Q: How does a minibinder hold on to a helical surface where acidic side chains surround a small nonpolar patch? That is the problem posed by this site on a Staphylococcus acetyltransferase.

The target sequence is: MAEVKMTLEEYQDLEDKLSTLARENHNLKQERNAYKKQRDELINDMAEVKRKVEAWIDLKKEMAEMYPVLVIDVKTTSGECEKGMLYQLGKHLRRMDELDGTQEFQNLLSDLEEQ

The starting binder is: LSELLAELRRASRYILRRSPPRRAFRIIAGAVRRFFRRTGAATESERELERRLTRILDRARREIRGDDPEARAKYERFGDEYLRELERA

Backbone model:
């Protein structure tokens, strides 16, 4: 077996460096874990926001699909109930456009007026 | 009746451009059914039109499945067929 040729001072210096690196490693691991937790919380929050945005878009699309059908219903029956439903649906679609900054209802109205 | 059919065509086109395939044909099928019931399909020509449109819509709803890789092609084919029949009236 080869002899280890190291002074006591050199050995103590290595032990000090190992101790320092171990503490630094531990501290870095704690810091990394804290950032990982923060990142995971943000990812979860973003996923929830995304789900709500997708639900909003789908609900508005579904309501918009009802509008042209209800227009025909009003024109074929002239009932006051159908007229009331059409009026309220139009109000909601216009308001939803105001809330999300789009013009989908105006596009719908333009489409219904063109051949 | 002709003016109302033109409006049904425009509404159908709007829905077909924007909706998922299965929802689009379900909504249009209901609208077609209500349309002919309320306007009174009195002539043989009107009854035949309703039957043709209903057959197209029923076939579309049977053949287009949510996970079908050909769903988009079928959607466009059935949509065009429906709109073409409606325009010929």
């Amino acid at each position: 077996m080869a002899e280890v040729k190291m002074t006591l001072e050199e050995y103590q210096d290595l032990e000090d460096k190992l101790s320092t690196l171990a503490r630094e490693n531990h501290n870095l691991k704690q810091e990394r874990n804290a950032y990982k937790k923060q990142r995971d919380e943000l990812i979860n929050d973003m996923a929830e926001v995304k789900r709500k945005v997708e639900a909003w878009i789908d609900l508005k699309k579904e309501m918009a699909e009802m509008y042209p059908v209800l227009v025909i219903d009003v024109k074929t029956t002239s009932g006051e109930c159908e007229k009331g439903m059409l009026y309220q649906l139009g109000k909601h679609l216009r308001r939803m456009d105001e809330l999300d900054g789009t013009q989908e209802f105006q596009n719908l109205l333009s489409d219904l007026e063109e051949q | 009746l002709s003016e109302l059919l033109a409006e049904l065509r425009r509404a159908s086109r709007y829905i077909l451009r924007r909706s998922p395939p299965r929802r689009a044909f379900r909504i249009i099928a209901g609208a077609v059914r209500r349309f002919f019931r309320r306007t009174g399909a009195a002539t043989e020509s009107e009854r035949e039109l309703e039957r043709r449109l209903t057959r197209i819509l029923d076939r579309a709803r049977r053949e287009i499945r949510g996970d079908d890789p050909e769903a988009r092609a079928k959607y466009e084919r059935f949509g065009d067929e429906y709109l073409r029949e409606l325009e010929r009236a």

A: It has to cover the patch while accommodating the charges around it. Here the binder's first two helices lie against the target's nonpolar Pro68, Val69 and Ile72, and reach its acidic Glu65, Asp73 and Asp111. All structures and binding outcomes here are computed, with no measurements behind them. Each mutant is made from, and compared with, the best design so far, called the template.

Q: Does R34Y do anything to binding at all?

A: Yes, it greatly weakens predicted binding. Arg34, in the binder's second helix, forms a salt bridge with target Asp73. Tyrosine has no positive charge to offer, which may explain the loss, though the mutant cannot be placed reliably on the target.

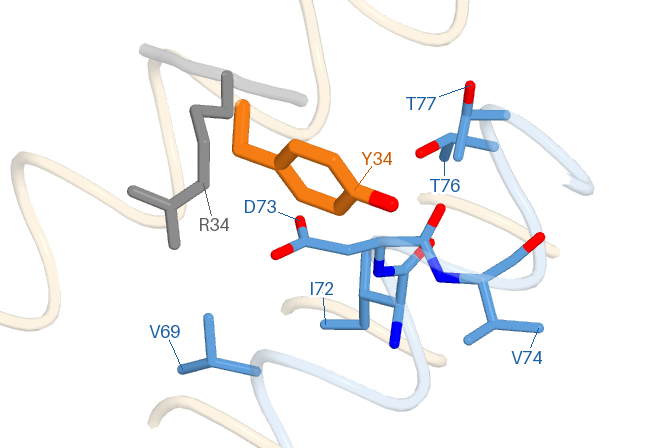
R34Y is overlaid on the template's pose near target Asp73 and Thr76, with the old side chain gray, the new one orange and target residues blue. Throughout, dashed lines are the polar contacts of just the one model drawn; some don't hold up in repeat predictions, and the text doesn't count them.

Q: Does L8I/Y14F make the binder less effective?

A: Yes, it is predicted to be less effective. In the first helix, Leu8 rests against target Ile72, and Tyr14 against target Leu108 and Asp111. One edit moves a branch point and the other removes a hydroxyl. The mutant's binding geometry is uncertain, and either edit could be responsible.

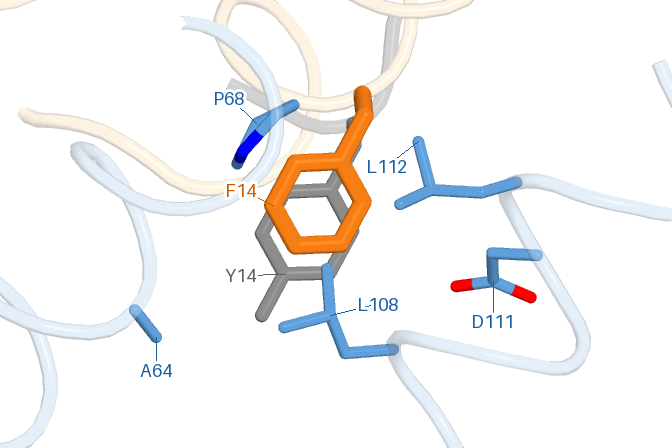
Y14F is shown with target Pro68, Leu108, Asp111 and Leu112.

Q: Might A11F/S19Y be expected to bind more poorly?

A: Yes, far poorer binding is expected. The binder's Ala11 sits against target Pro68, while Ser19, in the loop after the first helix, hydrogen-bonds to target Glu65. No dependable arrangement emerges for the mutant. Aromatic rings could crowd either spot, but their effects cannot be separated here.

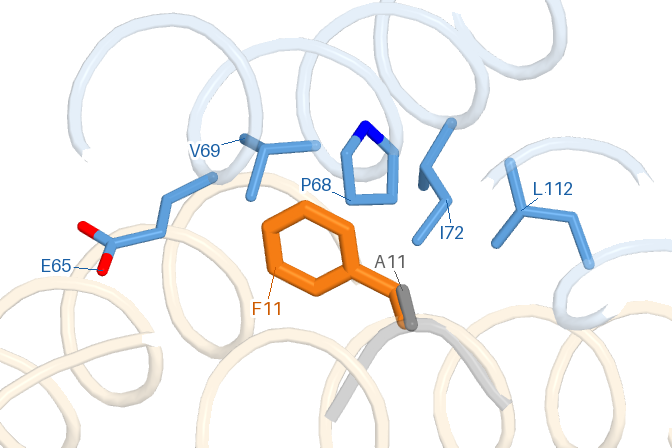
A11F is overlaid on the template's pose near target Pro68, Val69 and Ile72.

Q: What would you expect from R18H?

A: Expect roughly unchanged binding, so the template stays. Arg18, at the end of the first helix, pairs with target Glu104, whereas histidine only grazes target Lys61, Glu65 and Asp111. Binder Phe35 also loses contact with target Ile72, and binder Arg38 its bridge to target Glu82. These interactions appear dispensable.

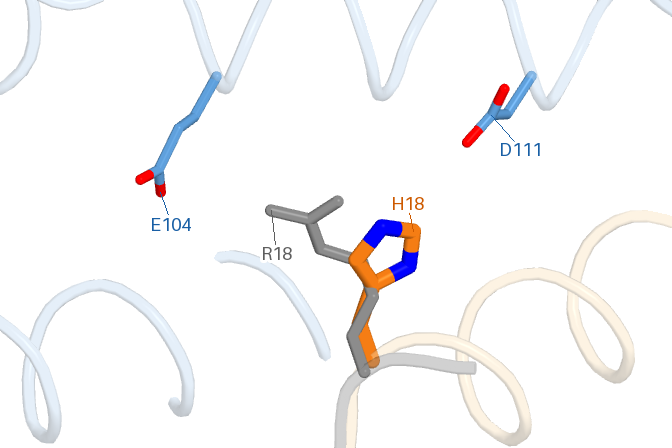
R18H is shown with target Glu104 and Asp111.

Q: Which direction does affinity move with I15L/R18N?

A: Upward, in the prediction, and this mutant becomes the template. In the first helix, Ile15 touches target Pro68, and leucine reaches Glu65 as well. Asn18 gives up the bridge to target Glu104 and scarcely meets the surface. Binder Tyr14 and Arg23 gain packing against target Pro68 and Glu65 respectively, while binder Leu8 eases off Ile72. Leucine may fit better, but neither edit is tried alone.

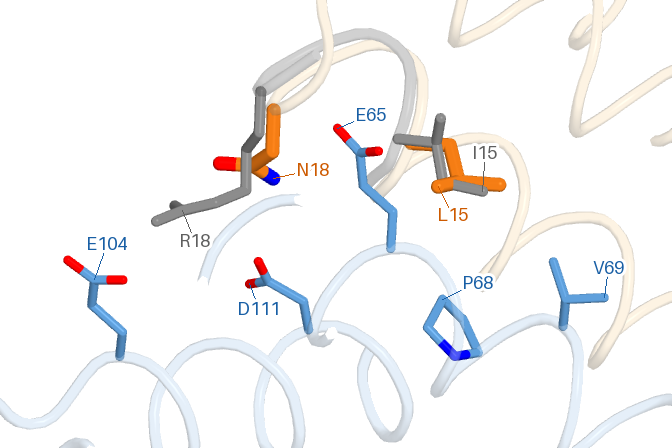
I15L/R18N is shown with target Glu65, Pro68, Glu104 and Asp111.

Q: Does L1M do anything to binding?

A: Yes, it strengthens predicted binding, and Met1 joins the template. Neither leucine nor methionine keeps a lasting hold on the target from the binder's amino terminus, so the contacts do not explain the gain.

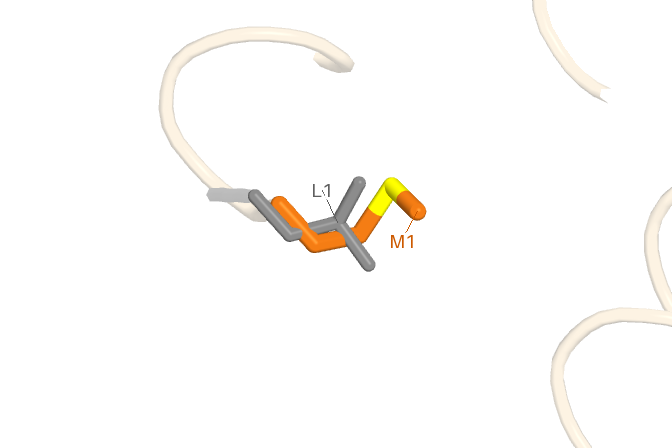
L1M is shown with no target residue close enough to draw.

Q: Does Y75T render the binder less effective?

A: No, it is predicted to be about equally effective, and the template keeps Tyr75. This position in the fourth helix has no persistent target contact with either side chain, which probably accounts for the tolerance.

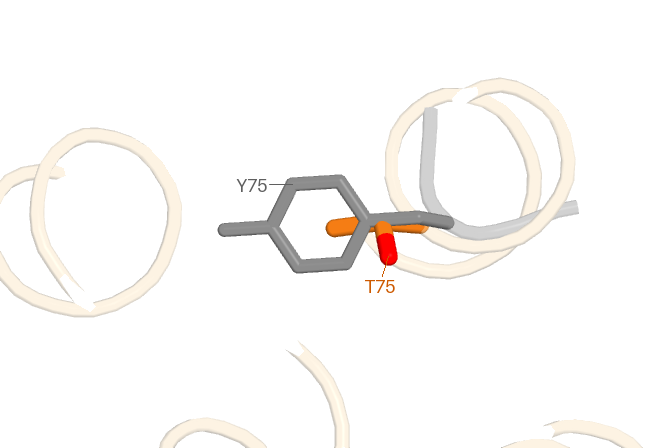
Y75T is shown with no target residue within drawing range.

Q: Might the S45A mutant bind more poorly?

A: No, predicted binding is similar, and the edit is not kept. Alanine generally suits a helix better than serine, but neither engages the target from this spot in the binder's third helix.

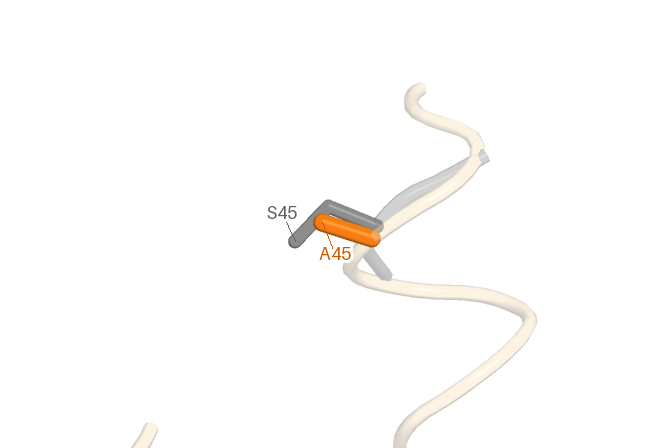
S45A is shown with no target residue nearby.

Q: What would you expect if A11S/R23E were applied?

A: Expect much weaker binding. Binder Ala11 lies against target Pro68, and Arg23, in the second helix, packs and forms a salt bridge with target Glu65. The mutant has no trustworthy placement. Glutamate plausibly repels Glu65, and serine brings a hydroxyl to a nonpolar contact, but the blame cannot be divided.

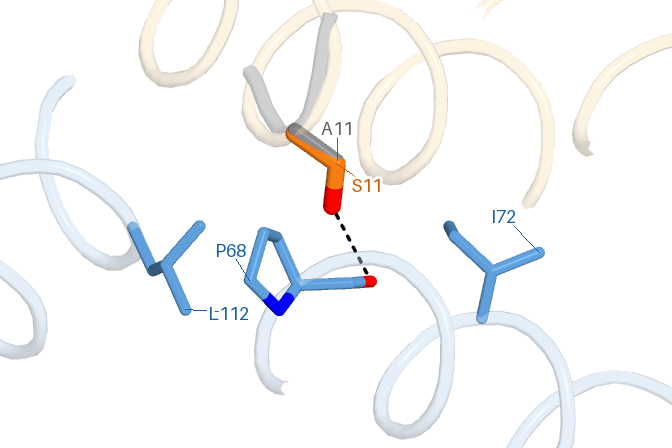
A11S is shown with target Pro68, Ile72 and Leu112.

Q: Which way does affinity move with L8Q?

A: Downward, as modelled. The template's Leu8 only brushes target Ile72. Glutamine packs against that residue, as binder Phe35 now does, but binder Leu15 loses target Pro68. Closer contact need not help: a polar amide against a hydrocarbon may shed water without gaining a hydrogen bond in return.

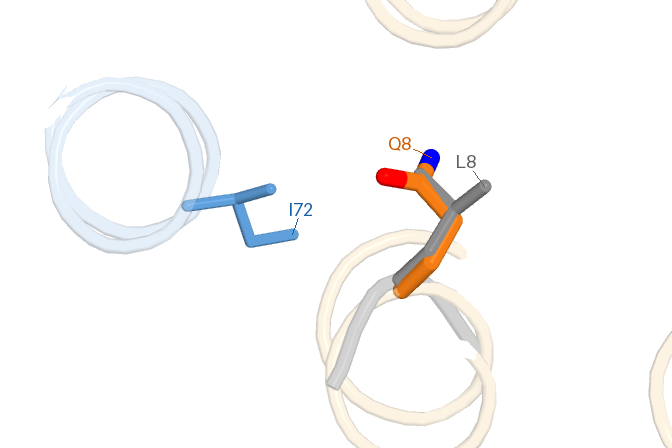
L8Q is shown beside target Ile72.

Q: Does E7L change binding at all?

A: Yes, predicted binding strengthens, and the edit enters the template. Glu7, in the first helix, forms a salt bridge with target Lys75. Leucine gives up that pairing but still lies against Lys75, and adds target Val71 and Ile72. Binder Leu8 and Ala11 also close onto Ile72. Fuller cover of the nonpolar patch seems to outweigh the lost bridge.

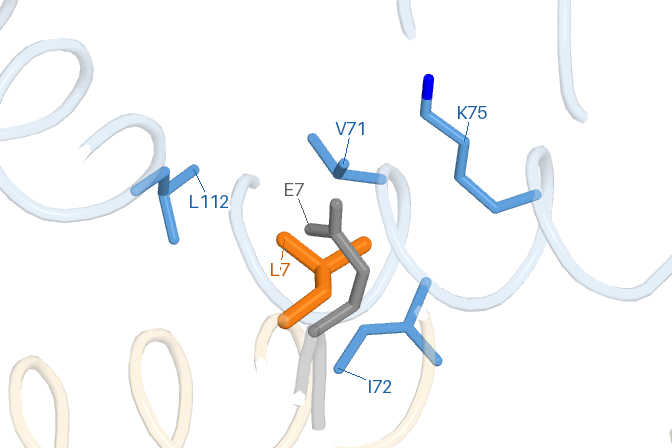
E7L is shown with target Val71, Ile72 and Lys75.

Q: Does I27T leave the binder less effective?

A: No, it is computed to be about as effective, and Ile27 stays. This second-helix isoleucine leans on target Glu65, whereas threonine just skims target Val69. Binder Arg23 gains a salt bridge with target Glu62, which may offset the lost packing.

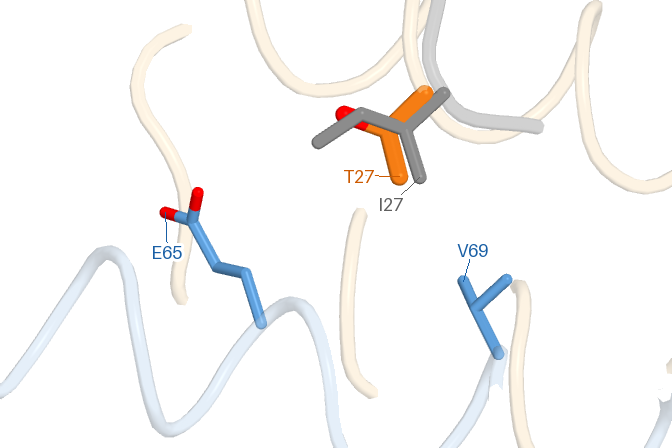
I27T is shown with target Glu65 and Val69.

Q: Might R10E be expected to bind more poorly?

A: Yes, poorer binding is expected. From the first helix, Arg10 hydrogen-bonds to the backbone of target Leu112 and lies along Leu112, Glu113 and Glu114. Glutamate retains only the Glu114 contact, and binder Ala11 loses target Ile72. The likely costs are the missing hydrogen bond and a negative charge beside an acidic stretch.

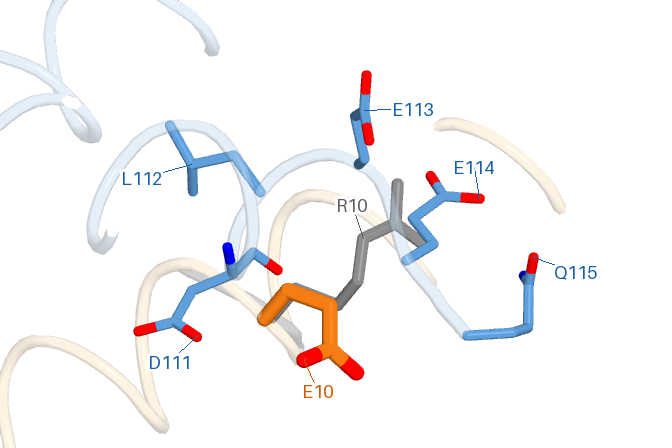
R10E is shown with target residues Asp111 through Gln115.

Q: What would you expect with R38Y?

A: Expect about the same binding, which leaves the template as it is. Arg38, in the second helix, bridges to target Asp73 and touches Thr76. Tyrosine instead settles against target Thr76 and Thr77, so ring packing may make up for the lost charge.

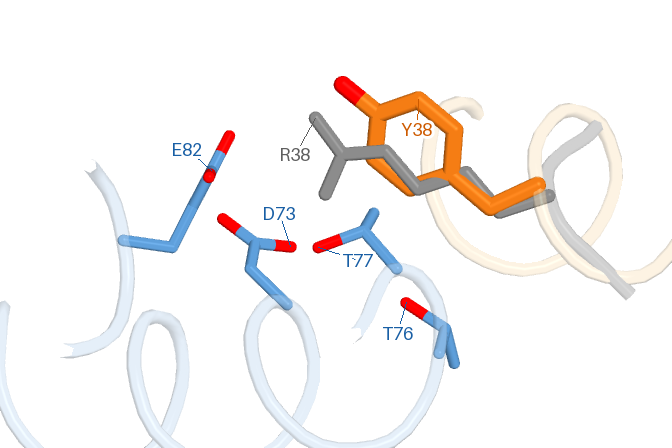
R38Y is shown with target Asp73, Thr76, Thr77 and Glu82.

Q: Where does affinity move with P20V?

A: Predicted affinity essentially stays put, and Pro20 remains. In the loop between the binder's first two helices, both side chains make only glancing contact with target Lys61 and Glu65. Binder Ala11 slips off target Pro68, with no evident cost.

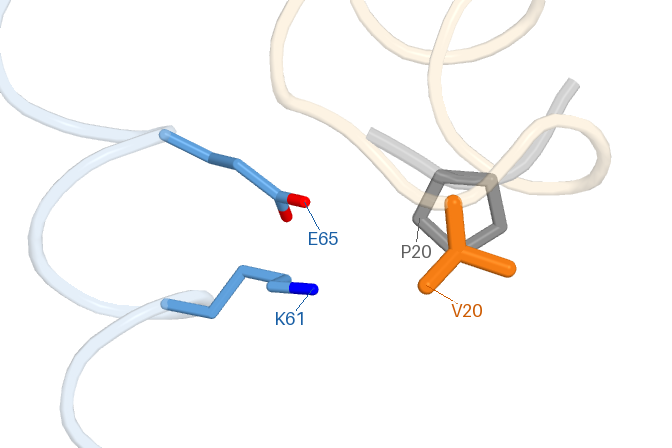
P20V is shown with target Lys61 and Glu65.

Q: Does A11W have any effect on binding?

A: Yes, it sharply weakens predicted binding. The template's Ala11 nestles against target Pro68 and Ile72, and with tryptophan no convincing complex emerges. A space suited to a methyl group probably cannot take an indole. That fits the earlier phenylalanine mutant, while the serine mutant would need another explanation, such as polarity or its accompanying charge reversal.

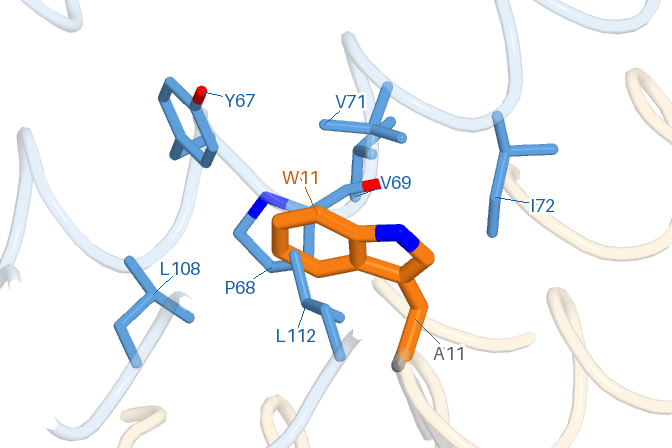
A11W is overlaid on the template's pose near target Pro68, Val71, Ile72 and Leu112.

Q: Which design comes out best overall?

A: The template carrying L1M/E7L/I15L/R18N. It is predicted to bind far better than the start, and its interface is modelled with confidence.

Its sequence is: MSELLALLRRASRYLLRNSPPRRAFRIIAGAVRRFFRRTGAATESERELERRLTRILDRARREIRGDDPEARAKYERFGDEYLRELERA

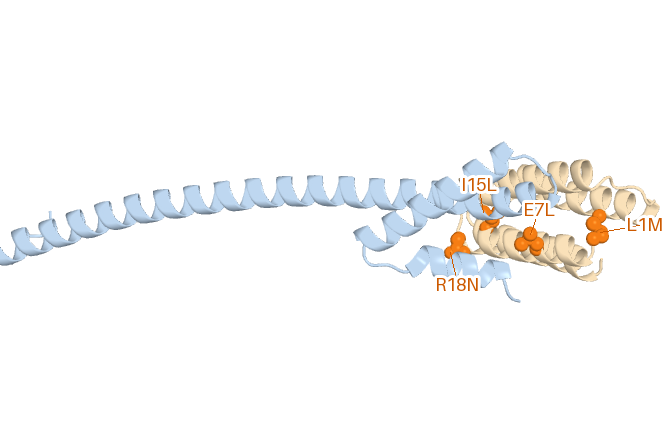
The whole final complex is shown with the target pale blue, the binder pale orange and the side chains of L1M/E7L/I15L/R18N as orange spheres.

Q: So what does this target want from a binder?

A: The predictions favor a closely fitted nonpolar face on the first helix: Leu7 over target Val71, Ile72 and Lys75, Leu8 against Ile72, a small Ala11 against Pro68 and Ile72, and Leu15 against Glu65 and Pro68. The support for Leu15 is shared with Asn18, and the benefit of Met1 is unexplained.

Around that face, they favor positive charges and hydrogen-bond donors, with binder Arg10 at the backbone of target Leu112 and binder Arg34 at target Asp73. Binder Ser19 and Arg23 at target Glu65, and binder Tyr14 at target Leu108 and Asp111, also look worth keeping, though that evidence comes from paired edits. Binder positions 18, 20, 27, 38, 45 and 75 tolerate the replacements tried, so salt bridges are not all equally valuable.

The predictions disfavor bulk at binder position 11, a polar amide at 8, trading Arg34 for tyrosine, and an acidic side chain facing the target's own acids at position 10 and probably 23.